# Antibody variants against a fungal double-stranded RNA binding motif

The target is a double-stranded RNA binding motif from Sordariomycetes: MSTTSSNASNNGQSWQDRLEELCQTTSIPSPSFQIVSDRRGGRTAWSSQVVVNGQSIAARFWYDGKNLNNAKEDAAEVALNYLLTTGLSYQAPLHAQKSW

The starting antibody Fv has a heavy chain (HC) and a light chain (LC), each numbered sequentially: VH: QVQLVQSGAEVKKPGASVKVSCKASGYSLTQSAIHWVRQAPGQGLEWMGRISDLLDFKKYAPRLQDRVTMTRDTSTSTVYMELSSLRSEDTAVYYCARVEYFGGYLKFYWGQGTTVTVSS VL: DVVMTQSPLSLPVTLGQPASISCKSSQSVFTGKNFGILNWFQQRPGQSPRRLIYEVSNRDSGVPDRFSGSGSGTDFTLKISRVEAEDVGVYYCMQLSVQPLTFGQGTRLEIK

All structures and binding outcomes here are computed predictions, not measurements.

Trial 1. What do the substitutions HC L54Y and HC F102L do together? Result: They are predicted to improve binding, and the pair joins the running best. HC Leu54 has no steady target contact, whereas the larger tyrosine rests against target Arg60 and Val78. HC position 102 makes no lasting contact with either side chain. The tyrosine offers a plausible explanation, but it is not tested alone.

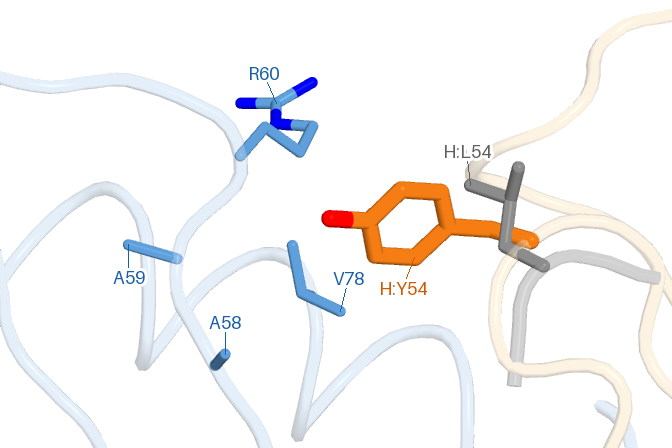
HC L54Y near target Arg60 and Val78, with the old side chain gray, the new one orange and target residues blue. Here and below, any dashes link polar atoms that lie close in one sampled model; the text follows the consensus of the predictions, so the two can differ.

Trial 2. How does HC R50L fare? Result: It is predicted to impair binding severely. HC Arg50 hydrogen bonds to target Tyr82 and lies against target Thr86, while the leucine variant has no reliable modelled complex. A shorter, nonpolar side chain probably cannot replace arginine's reach and polarity beside these hydroxyl-bearing residues.

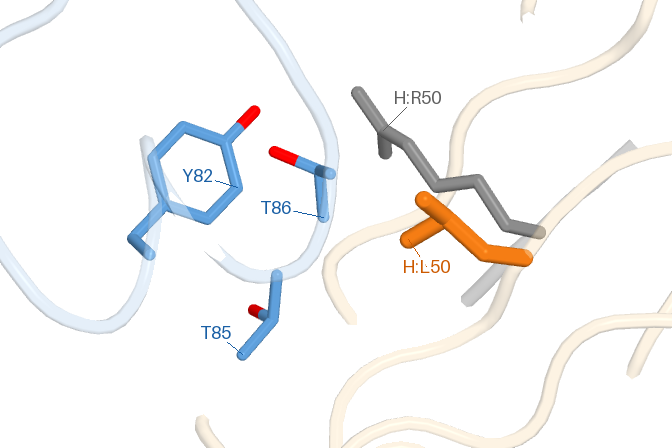
HC R50L laid onto the earlier pose, near target Tyr82, Thr85 and Thr86.

Trial 3. What about HC S52A with LC F30M? Result: The pair is predicted to impair binding. HC position 52 still touches target Tyr82, and LC position 30 still touches target Thr26. Elsewhere, HC His35 gains contact with target Thr86 and LC Gln99 loses its packing against target Leu88. These small differences do not clearly explain the decline.

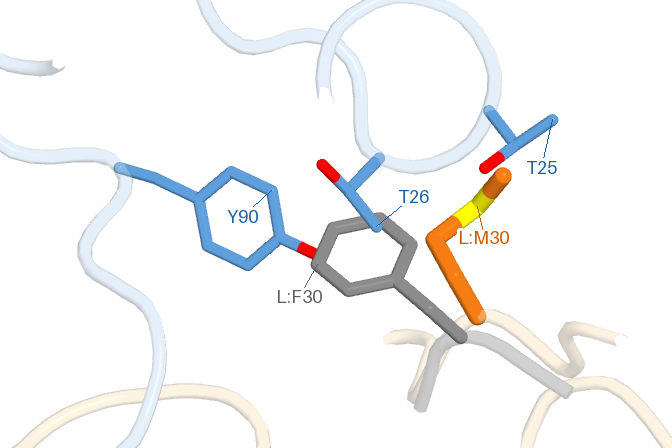
LC F30M near target Thr25, Thr26 and Tyr90, with the old binder laid onto the new pose.

Trial 4. What follows from HC V99L? Result: Impaired binding is predicted. Leucine meets target Thr85 as valine does, but the pose shifts. New hydrogen bonds appear, while those from HC Arg50 to target Tyr82 and from LC Gln99 to the backbone of target Gly87 disappear. The space beside target Thr85 may be too snug for an extra carbon.

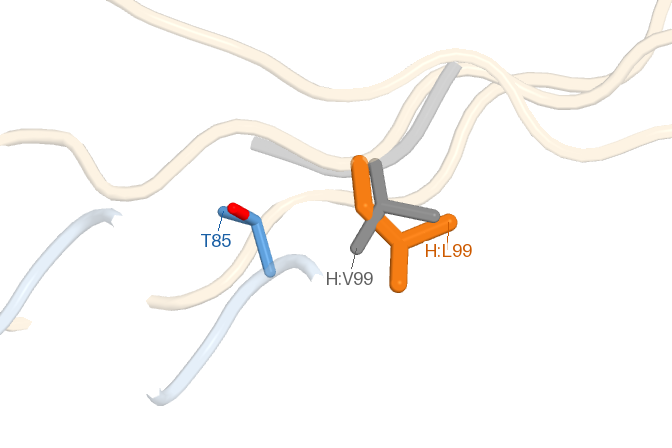
HC V99L beside target Thr85.

Trial 5. How does LC S97I compare with the running best? Result: It is predicted to impair binding. Isoleucine keeps serine's backbone hydrogen bond with target Leu88 and adds packing against that residue, but LC Phe30 loses contact with target Thr26. The branched side chain may disturb neighboring packing more than it helps.

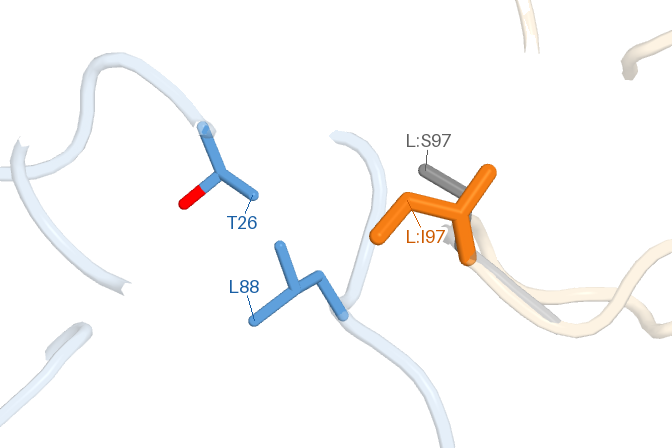
LC S97I near target Thr26 and Leu88.

Trial 6. What happens with HC L55R and HC Y101D? Result: Together they are predicted to impair binding greatly, leaving no dependable pose. In the running best, HC Leu55 sits against target Ile57, Val78 and Tyr82. HC Tyr101 hydrogen bonds to target Arg18 and also touches target Asn81 and Leu84. Both substitutions put charge beside hydrophobic surface, so either could be responsible.

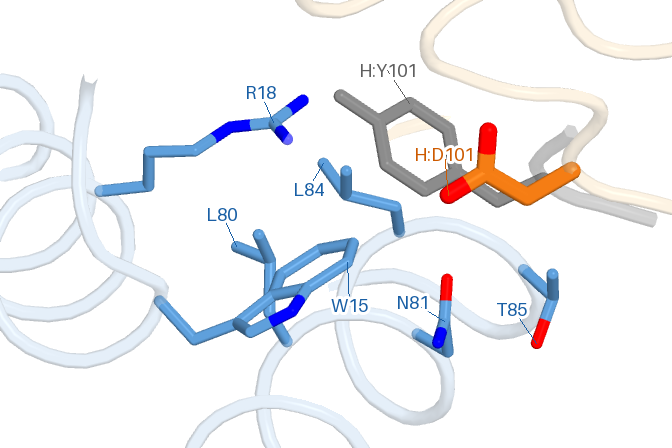
HC Y101D laid onto the earlier pose, near target Trp15, Arg18, Asn81 and Leu84.

Trial 7. What is the effect of HC E100G with LC Q99D? Result: Predicted binding is sharply impaired, and the antibody cannot be placed with confidence. HC Glu100 only grazes target Thr85, but LC Gln99 lies along target Thr86, Gly87 and Leu88, hydrogen bonding to the backbone of the last two. Aspartate may disrupt that fit, and glycine may loosen the HC loop.

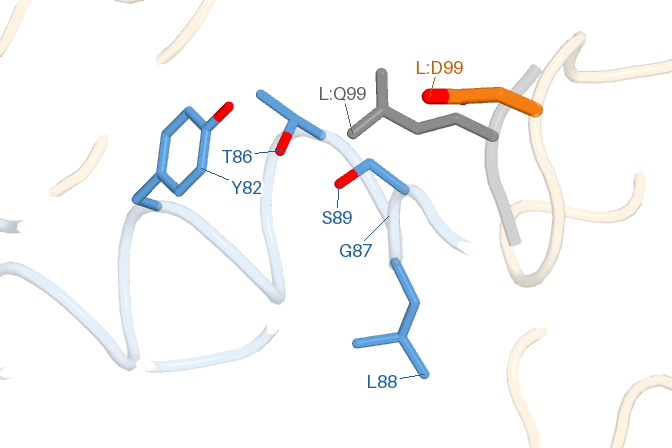
LC Q99D laid onto the earlier pose, near target Thr86, Gly87 and Leu88.

Trial 8. How do HC V99Q and HC E100S perform? Result: They are predicted to impair binding heavily, with no trustworthy complex. HC Val99 normally nestles against target Thr85, which HC Glu100 merely brushes. Glutamine, like leucine in trial 4, may be too long for this spot, although the serine could also contribute.

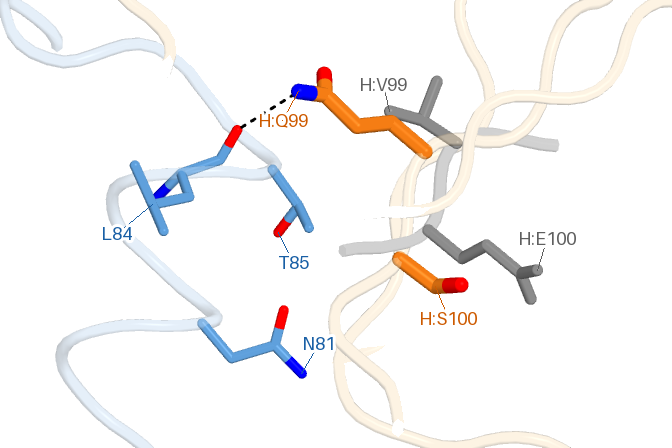
HC V99Q and HC E100S near target Asn81, Leu84 and Thr85.

Trial 9. What comes of HC L55I with LC I37F? Result: The pair is predicted to improve binding, and both enter the running best. LC Ile37 has no steady contact, but phenylalanine reaches target Leu22, Thr26 and Leu84, spanning two helices. HC Ile55 keeps leucine's contact with target Tyr82 while losing target Ile57 and Val78 in this model. The ring plausibly fills a hydrophobic gap, though the two effects cannot be separated.

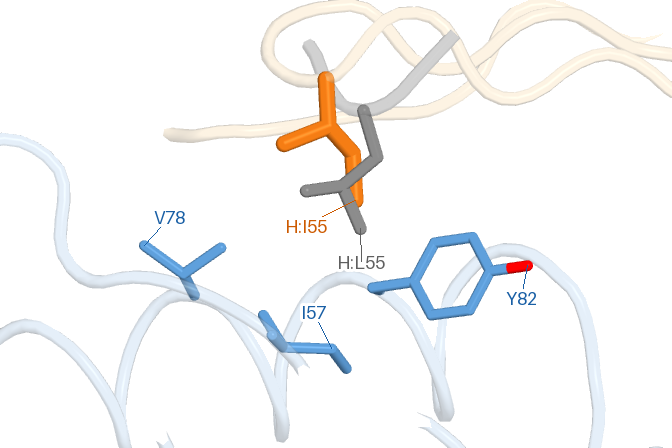
HC L55I near target Ile57, Val78 and Tyr82.

Trial 10. What does HC Q31K do? Result: Predicted binding is essentially unchanged, so the running best keeps glutamine. Lysine trades packing against target Val78 and Asn81 for a salt bridge with target Glu77. Meanwhile, LC Lys33 loses its salt bridge with target Glu21, so gains and losses may cancel.

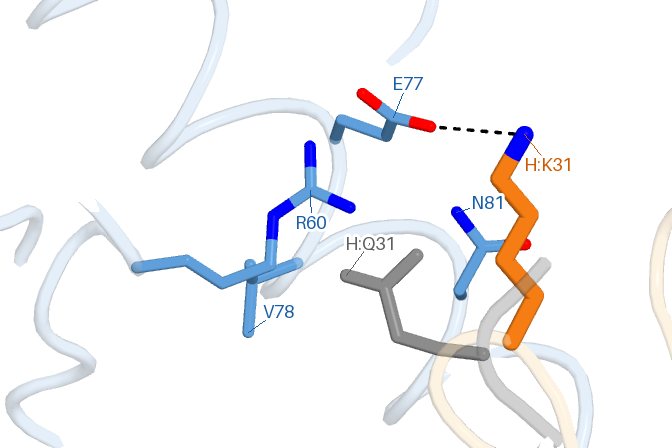
HC Q31K near target Glu77, Val78 and Asn81.

Trial 11. What about LC L96Y? Result: This substitution is predicted to impair binding severely. LC Leu96 fits against target Thr85 and Thr86 at the end of a helix, and with tyrosine no convincing pose emerges. The bulky, rigid ring probably lacks room there.

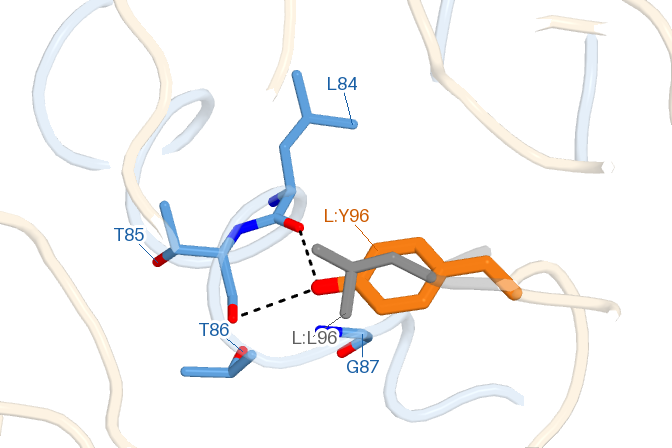
LC L96Y near target Leu84, Thr85, Thr86 and Gly87.

Trial 12. How do HC Q31W and LC Q99N fare? Result: They are predicted to impair binding greatly, leaving the pose uncertain. HC Gln31 touches target Val78 and Asn81, while LC Gln99 hydrogen bonds to target Gly87, Leu88 and Ser89. Tryptophan could crowd the helix, or asparagine's shorter amide could fall short of the loop.

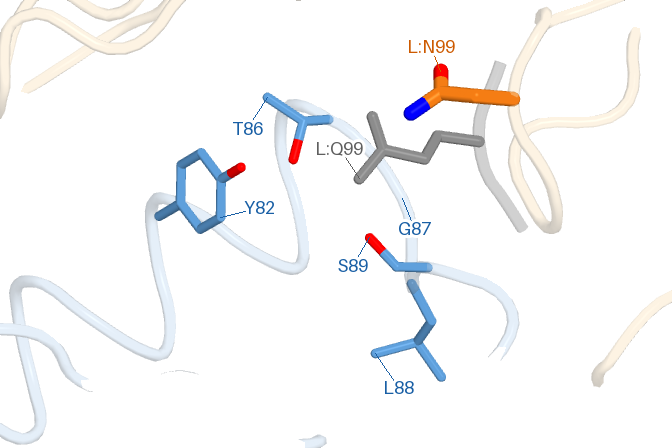
LC Q99N laid onto the earlier pose, near target Gly87, Leu88 and Ser89.

Trial 13. What does LC Q99D do alone? Result: It is predicted to impair binding sharply even without its partner from trial 7, and again no reliable complex forms. Aspartate is shorter than glutamine, negatively charged and lacks a side-chain hydrogen bond donor. It probably cannot maintain the bond to the backbone of target Gly87.

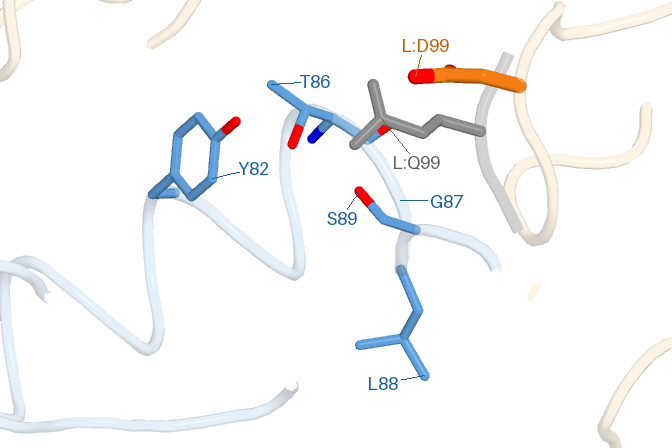
LC Q99D laid onto the earlier pose, beside target Thr86, Gly87, Leu88 and Ser89.

Trial 14. What happens with HC Y54L and LC F35R? Result: Binding is predicted to be heavily impaired, with no dependable placement. The first substitution removes the tyrosine that meets target Arg60 and Val78. The second puts a positive charge in place of a ring lying against target Arg18, Glu21, Leu22, Thr25 and Leu84. Lost aromatic packing at either site could explain the outcome.

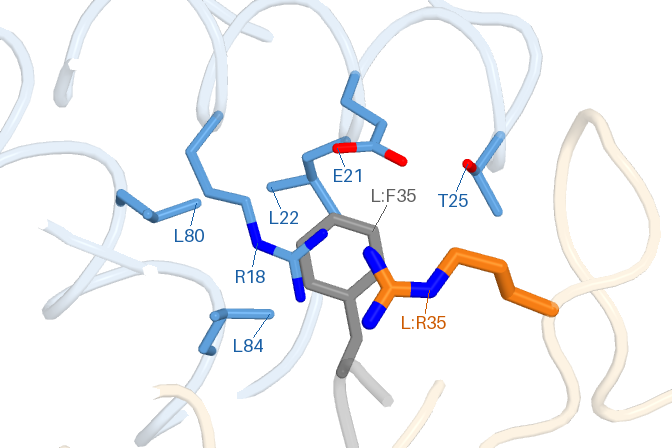
LC F35R laid onto the earlier pose, near target Arg18, Glu21, Leu22 and Leu84.

Trial 15. What is the effect of HC L29F with HC G104Q? Result: The pair is predicted to impair binding. HC position 29 has no steady contact before or after. HC Gly104 makes a backbone hydrogen bond with target Ser9, whereas glutamine only skims target Arg18. Glycine's flexibility may permit that bond, though an indirect effect of HC Phe29 remains possible.

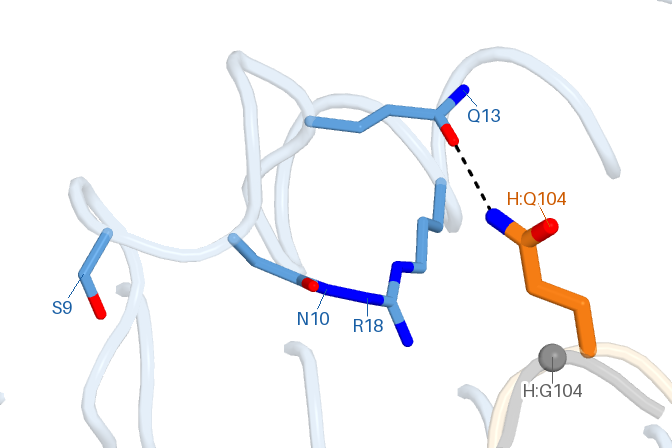
HC G104Q near target Ser9, Asn10, Gln13 and Arg18.

Trial 16. How does HC F57S compare? Result: It is predicted to improve binding and joins the running best. Phenylalanine simply leans on target Tyr82, while serine keeps that contact and adds a hydrogen bond to it. A small polar partner appears to suit this side of the tyrosine better than another ring.

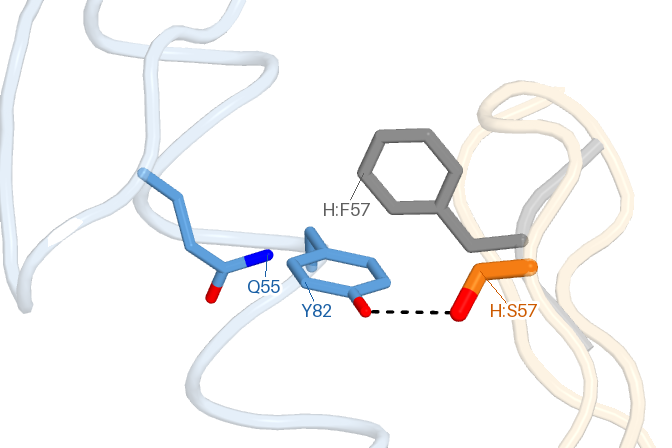
HC F57S near target Gln55 and Tyr82.

Trial 17. What do HC R50G and LC F35V do together? Result: They are predicted to impair binding severely. HC Arg50 touches target Thr86, and LC Phe35 covers target Arg18, Glu21, Leu22 and Leu84. Neither smaller replacement holds a steady contact, and nearby aromatic residues lose some packing too. Both probably leave gaps, but their shares of the loss are unknown.

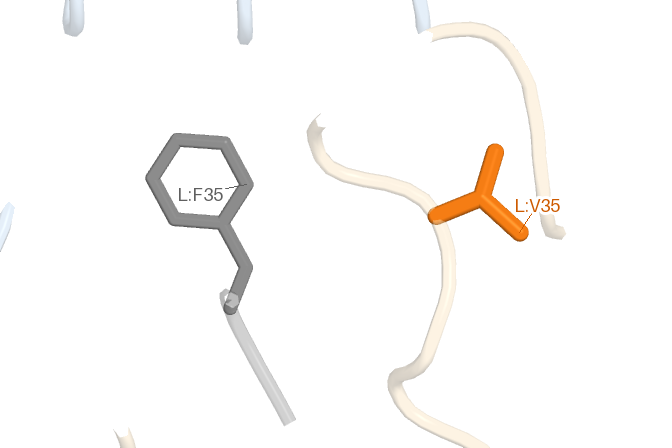
LC F35V with the old binder laid onto the new pose, and no target residue close enough to draw.

The overall best is the design from trial 16, carrying HC L54Y, L55I, F57S and F102L together with LC I37F. It is predicted to bind far better than the start, and its interface is modelled with confidence.

Its sequence is: VH: QVQLVQSGAEVKKPGASVKVSCKASGYSLTQSAIHWVRQAPGQGLEWMGRISDYIDSKKYAPRLQDRVTMTRDTSTSTVYMELSSLRSEDTAVYYCARVEYLGGYLKFYWGQGTTVTVSS VL: DVVMTQSPLSLPVTLGQPASISCKSSQSVFTGKNFGFLNWFQQRPGQSPRRLIYEVSNRDSGVPDRFSGSGSGTDFTLKISRVEAEDVGVYYCMQLSVQPLTFGQGTRLEIK

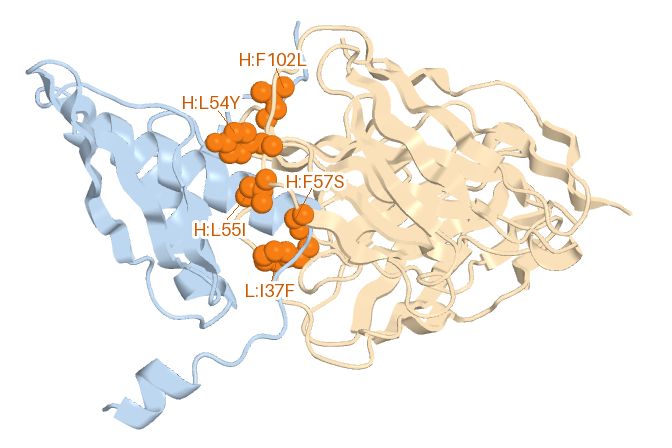
The whole final complex, with the target pale blue, the binder pale orange and side chains that differ from the start as orange spheres.

Against this target, the predictions favor aromatic packing across the helices. LC Phe35 and LC Phe37 cover target Leu22 and Leu84, while HC Tyr101 meets target Trp15, Leu80 and Leu84 and hydrogen bonds to target Arg18. HC Tyr54 and the hydrophobic HC Ile55 cover target Val78 in the final model. These preferences rest on paired substitutions, so each is tentative.

Single substitutions give firmer guidance around target residues 82 to 89. The predictions favor a small hydrogen bonding serine at HC 57, a long arginine at HC 50, a compact valine at HC 99, leucine at LC 96 and serine at LC 97. At LC 99 they favor glutamine, whose amide reaches the target loop.

They disfavor extra bulk beside target Thr85 through Leu88 and shorter side chains at HC 50 or LC 99. Less certainly, they also disfavor replacing HC Gly104 or putting charge on the hydrophobic patches.